# Side-chain swaps in a minibinder against a fungal glutathione peroxidase

The starting design is a 65-residue minibinder that rests two helices and their connecting loop against glutathione peroxidase from Tremellomycetes.

Target sequence: MADVYSYSLQTSKGELRLSDYKDKDILVVNVASRCGLTPQYKDLQALSEKHAGKLAVVGQPCNQFKAQEPGTDEEIVQFCEVNYGVTFPIARKGDVNGPTATPLYQYLKSHAEPPVKDIDWNFSKFLVKPGGKISWFPARSTTVSDVEAAL

Starting design: NSEQRRELAYDILDDFLEGLYEEAERRGIDTYSPEFFELRSAGQEAAHRILMGAVARMDAAEAAQ

All structures and binding outcomes here are computed predictions, not measurements.

Binder helix 1 presents acidic residues to basic ones on the target: E7, D11 and D14 pair with R140, D15 and E18 with K66, and E25 with R34. Between them, binder Y10, L13, L17 and Y21 lie along target residues R34 to L37. In the binder's loop, T31 hydrogen-bonds to target R34 and Y32 leans on target E75. On helix 2, F37 nestles against target F79, N83 and Y84, while R40 and Q44 hydrogen-bond to the backbone of the target's S33–G36 loop.

Each variant is made from, and compared with, the current lead, initially the starting design. Swaps always refer to the binder.

## 1. D11W and D15Q

Together, D11W and D15Q are predicted to diminish binding sharply. The aspartates form salt bridges with target R140 and K66, and after the swaps the binder cannot be placed reliably. Lost charge pairing is a likely cause, though this variant cannot apportion the damage.

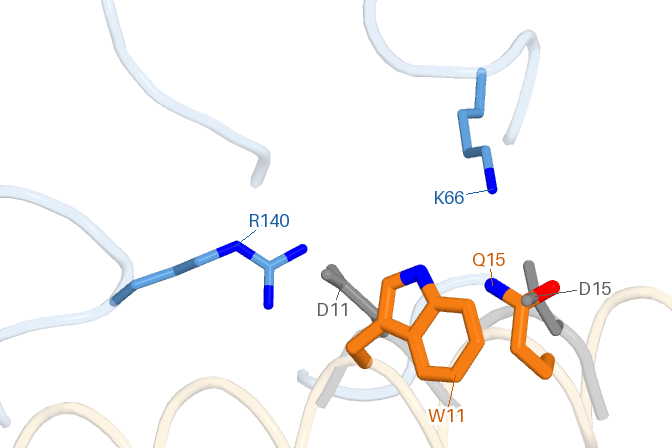
D11W and D15Q, with old side chains in gray, new ones in orange, and target K66 and R140 in blue. Each close-up shows one of several predicted models, with close polar atoms joined by dashes; the description keeps to bonds found in a majority of the models.

## 2. D11A

With D11A, predicted binding is weaker. Alanine cannot keep the salt bridge to target R140, and binder E7 and Y10 lose hold of that arginine too. This suggests that D11 positions R140 for its neighbours.

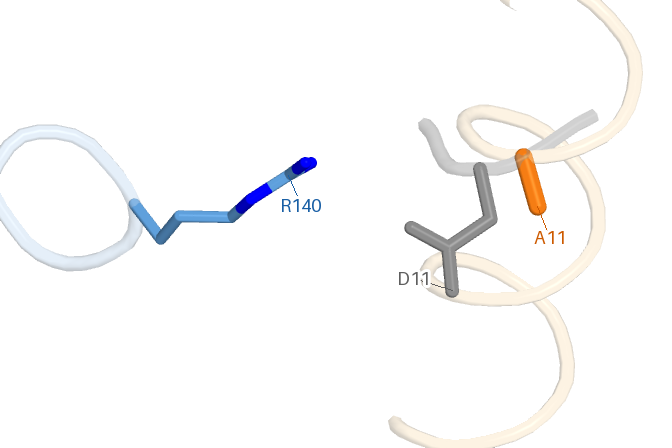
D11A beside target R140.

## 3. D15Y and F37L

The variant carrying D15Y and F37L underperforms in silico. Tyrosine gives up the salt bridge to target K66. Leucine keeps target F79 and makes a backbone hydrogen bond to N83, but no longer reaches Y84. Binder E7 and Y10 also leave target R140, and new contacts elsewhere apparently fail to compensate. Either swap could be responsible.

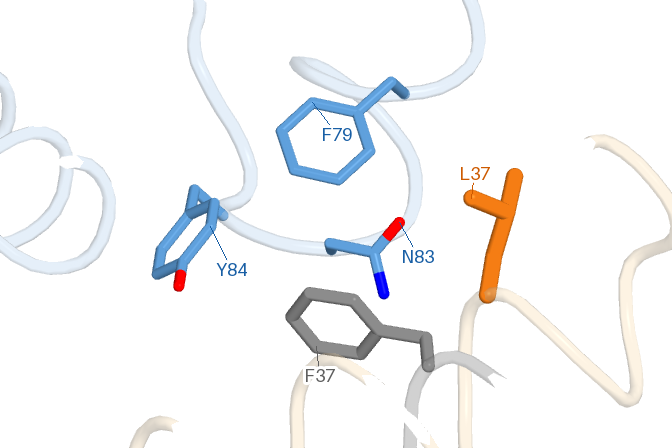
F37L with target F79, N83 and Y84.

## 4. Q44V

The modelled interface deteriorates with Q44V. Valine still touches target P39, but has no amide to replace glutamine's hydrogen bonds to the C35 and G36 backbone. Nonpolar contact alone seems insufficient here.

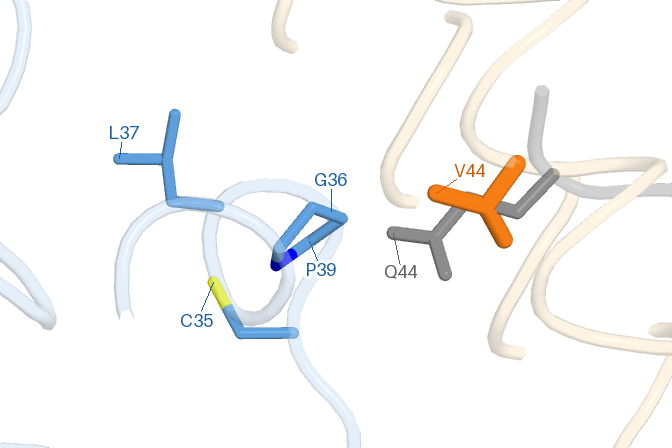
Q44V near target C35, G36, L37 and P39.

## 5. S2R

S2R leaves predicted binding essentially unchanged and is not kept. Neither side chain engages the target steadily from this end of helix 1. Nearby, binder R6 gains a hydrogen bond to the backbone of target R140, while binder E7 loses its packing there.

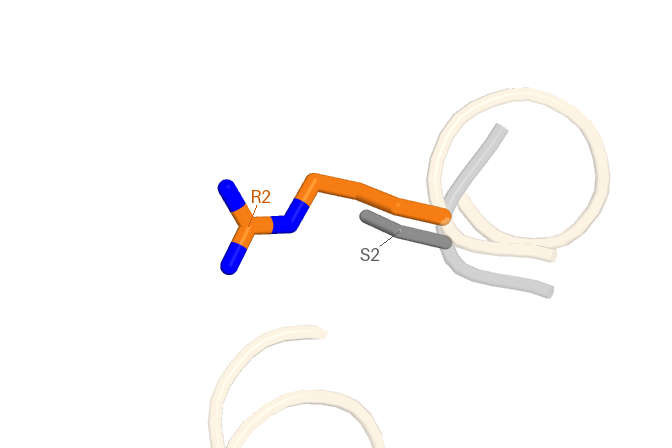
S2R, with no target residue close enough to draw.

## 6. D14W

D14W makes the modelled interaction weaker. The aspartate hydrogen-bonds to target Q68 and the G36 backbone, lies against W121 and pairs with R140. Tryptophan merely rests on G36, and binder E7 and Y10 also lose contacts. A small, charged group appears better suited to this polar junction.

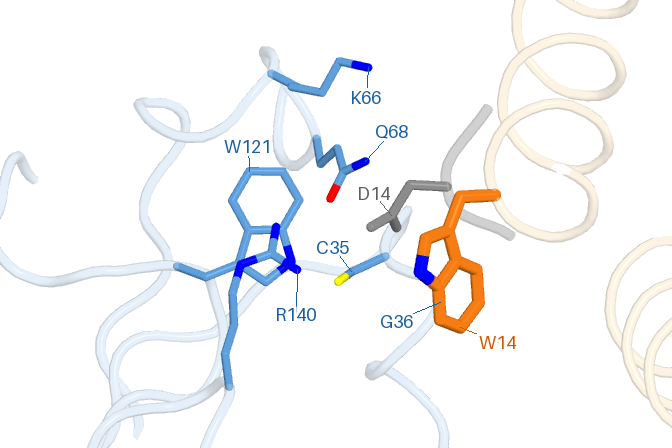
D14W among target C35, G36, K66, Q68, W121 and R140.

## 7. Y32K

Y32K performs on a par with the current lead in silico and is not adopted. Lysine trades ring packing on target E75 for a salt bridge. Binder L13 and Q44 meanwhile lose contacts with target G36, which may offset any gain.

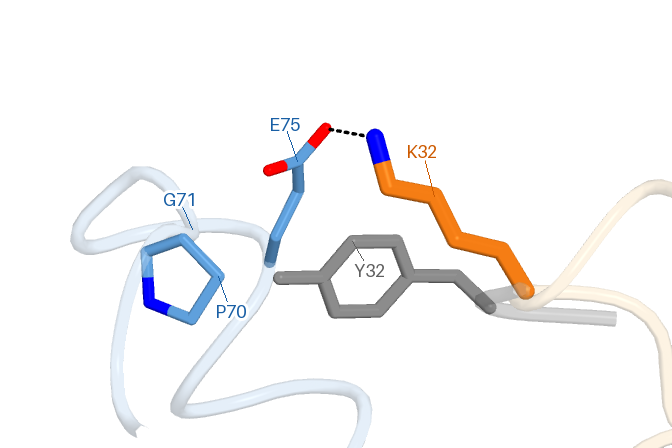
Y32K beside target P70, G71 and E75.

## 8. E7P and L17N

Predicted binding is far weaker with E7P and L17N. In the current lead, E7 pairs with target R140 and L17 covers target C35; the variant has no dependable docked position. Proline may distort helix 1, and asparagine may suit a nonpolar contact poorly, but their effects are not separated.

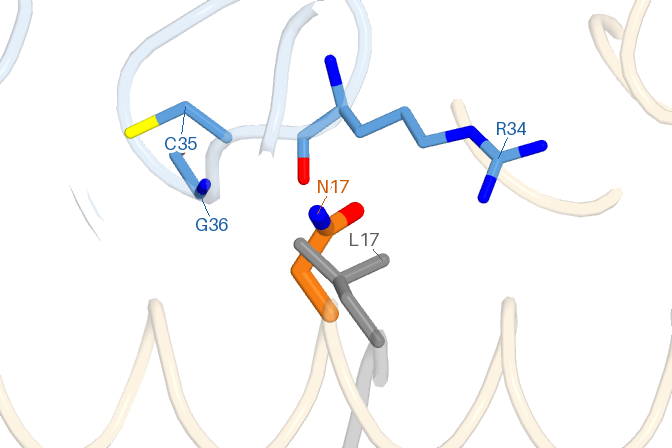
L17N near target R34, C35 and G36.

## 9. Y21Q and Y32H

With Y21Q and Y32H, the modelled interface deteriorates severely. The tyrosines lie against target R34 and E75 respectively, and no convincing binding arrangement emerges without them. Losing broad ring surfaces is a plausible cause, although neither swap is isolated.

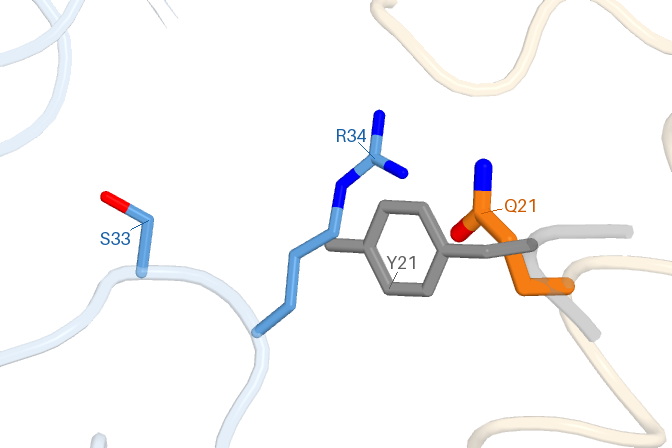
Y21Q with target S33 and R34.

## 10. Y32W

Y32W is predicted to boost binding. Where tyrosine touches only target E75, tryptophan also reaches S33, G71 and F79. Its larger ring system probably fills the space between the target's loops and helix more fully. This variant becomes the current lead.

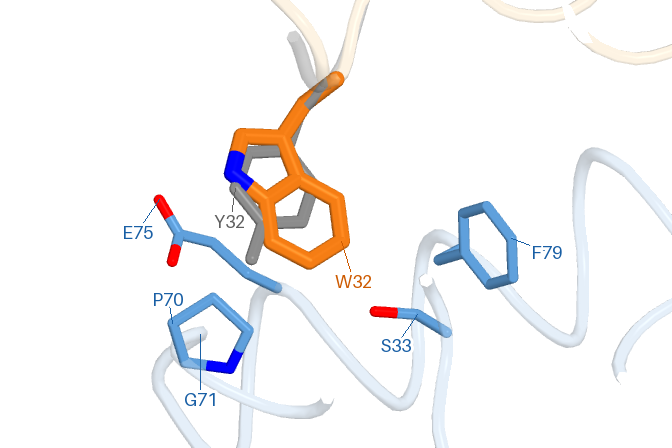
Y32W among target S33, P70, G71, E75 and F79.

## 11. E18W and Y21D

The combination of E18W and Y21D underperforms heavily in silico. The salt bridge to target K66 and the ring packing on target R34 both fade to glancing contacts, and binder L17 and R40 lose contacts with the target loop. An acid at position 21 might seem a match for arginine, but aspartate forms no salt bridge here.

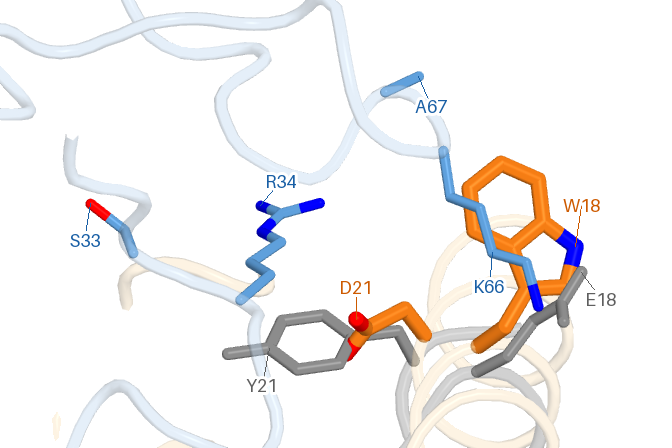
E18W and Y21D with target S33, R34, K66 and A67.

## 12. Y10V and E25I

The modelled interaction gets much weaker with Y10V and E25I. Valine retains contact with target L37 and R140, whereas isoleucine drops the salt bridge to R34. Binder D14 also switches from target R140 to K66, which binder D15 releases. The disturbed charge network may explain the loss, but either swap could contribute.

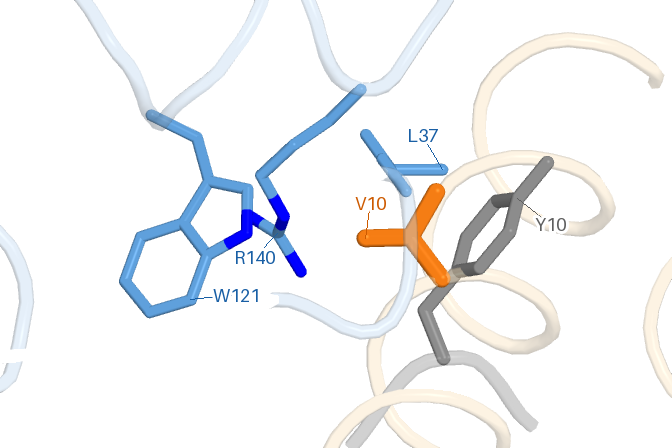
Y10V near target L37, W121 and R140.

## 13. T31V

T31V makes no appreciable difference to predicted binding and is set aside. Valine resembles threonine in shape but lacks its hydroxyl, so the hydrogen bond to target R34 disappears. That bond seems to contribute little.

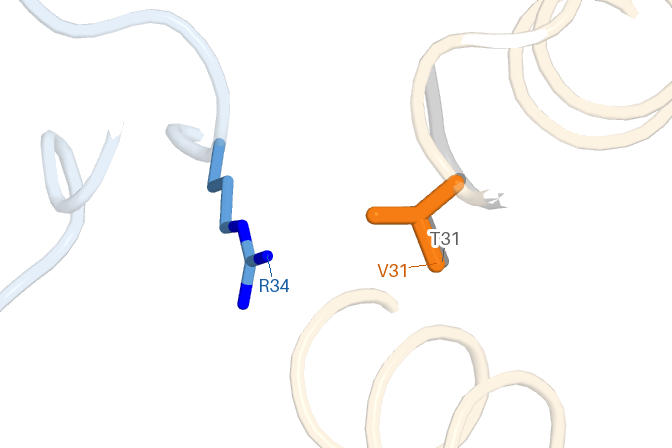
T31V beside target R34.

## 14. D11W

On its own, D11W is predicted to diminish binding greatly. Tryptophan finds no lasting partner in place of the salt bridge to target R140, and binder Y10 loses that arginine as well. As with alanine, the missing charge probably matters, and bulk may add to the penalty.

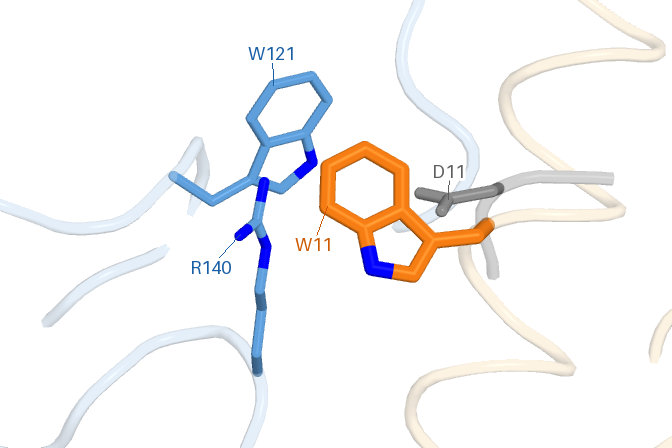
D11W with target W121 and R140.

## 15. I12L and Q44N

The modelled interface improves with I12L and Q44N, and both enter the current lead. Position 12 has no persistent target contact before or after. The shorter amide at 44 keeps its hydrogen bond to the target G36 backbone and sits against G36 and P39. It releases the target C35 backbone, which binder R40 takes up in place of S33, while binder L17 loses its C35 contact. This rearrangement points to N44, but I12L may contribute.

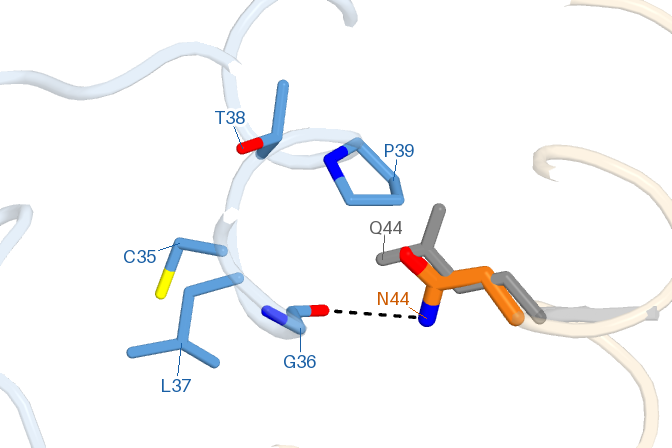
Q44N beside target C35, G36, L37, T38 and P39.

## 16. H48E

Predicted binding is stronger with H48E, which joins the current lead. Histidine has no stable target contact, and glutamate only grazes target G36. Binder D14 shifts a hydrogen bond from target W121 to Q68. These small changes do not clearly explain the gain.

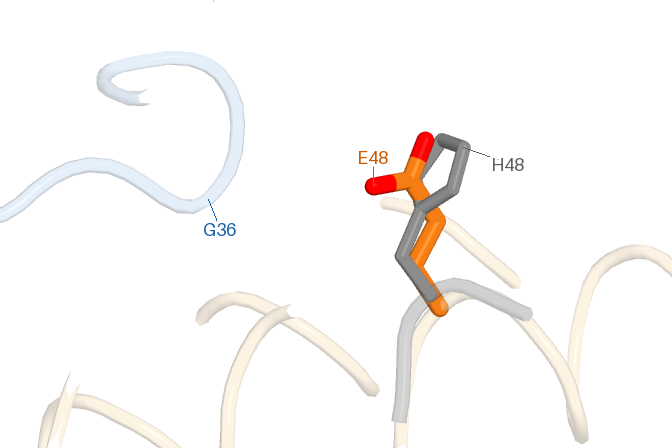
H48E near target G36.

## 17. E7N

With E7N, the modelled interaction holds about level, and the current lead stands. The salt bridge to target R140 dwindles to a faint touch, while binder D14 regains its hydrogen bond to target W121. E7 looks dispensable, perhaps because binder D11 and D14 still pair with the arginine.

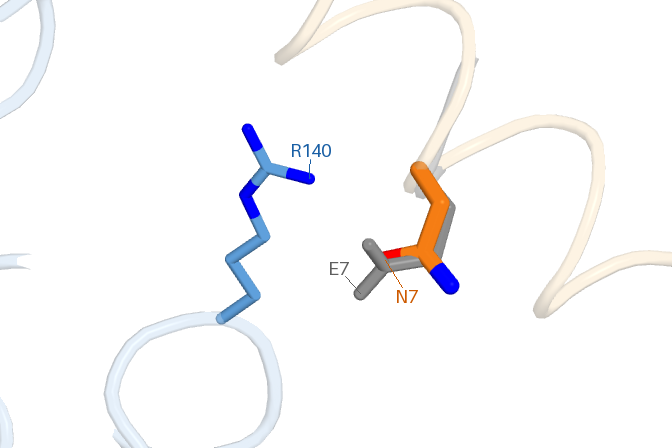
E7N beside target R140.

## 18. E23R and N44Q

The variant with E23R and N44Q underperforms in silico. Position 23 has no steady target partner either way. Glutamine makes the same contacts as asparagine, but binder Y10 and D14 lose their packing on target L37 and W121. The longer side chain may seat the binder less well, consistent with variant 15, though the charge reversal at 23 could also matter.

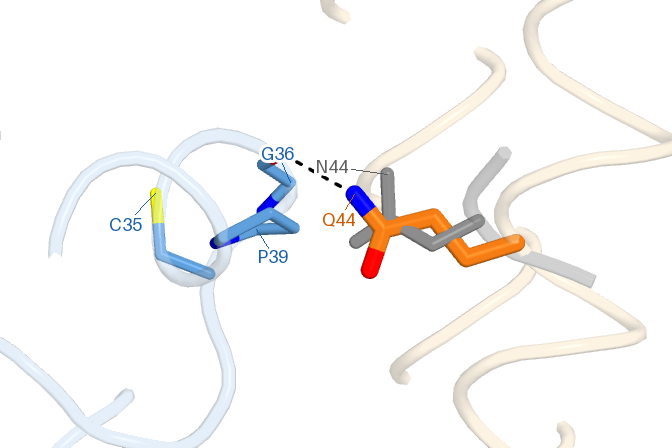
N44Q with target C35, G36 and P39.

## 19. T31V

Repeated on the current lead, T31V again leaves predicted binding much the same and is not kept. The hydrogen bond to target R34 gives way to a marginal contact, supporting the view that this hydroxyl is optional.

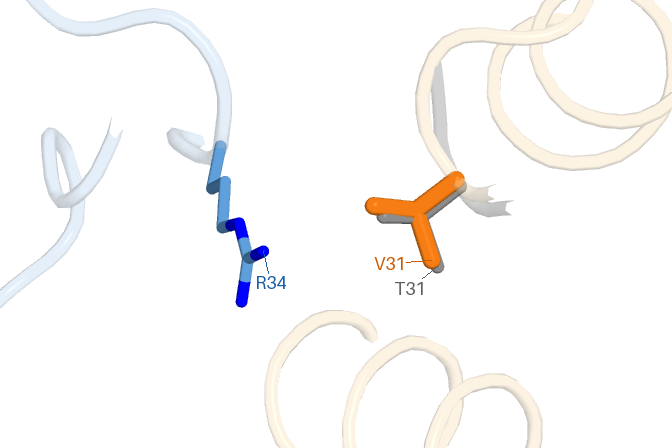
T31V next to target R34.

## The best design

Variant 16 is the best overall. It carries I12L, Y32W, Q44N and H48E, far outperforms the starting design in silico, and has a confidently predicted interface.

Final sequence: NSEQRRELAYDLLDDFLEGLYEEAERRGIDTWSPEFFELRSAGNEAAERILMGAVARMDAAEAAQ

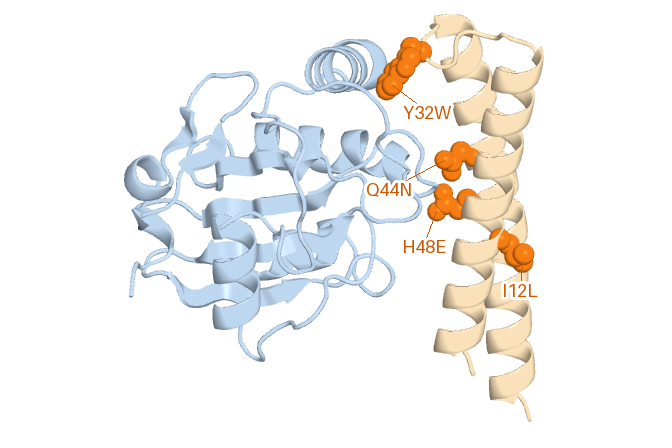
The whole final complex, with the target pale blue, the binder pale orange and side chains that differ from the start as orange spheres.

## What this target wants from a binder

The predictions favor an acidic face on helix 1, matched to target R140, K66 and R34. Binder D11 and D14 have the clearest support. D15, E18 and E25 also look worth keeping, as do the aromatic rings of Y10, Y21 and F37, although the evidence for these comes only from paired swaps.

At binder position 32, the predictions prefer tryptophan, which spans target S33, G71, E75 and F79. Position 44 suits an amide that can hydrogen-bond to the target G36 backbone, with asparagine favored alongside L12. Glutamate is preferred to histidine at 48, for unclear reasons. S2R, E7N and T31V are tolerated without predicted benefit.

The changes to avoid are tryptophan at 11 or 14, loss of the charge at 11, and a nonpolar side chain such as valine at 44. Shrinking the aromatics at 10, 21 and 37 or putting proline in helix 1 also looks risky.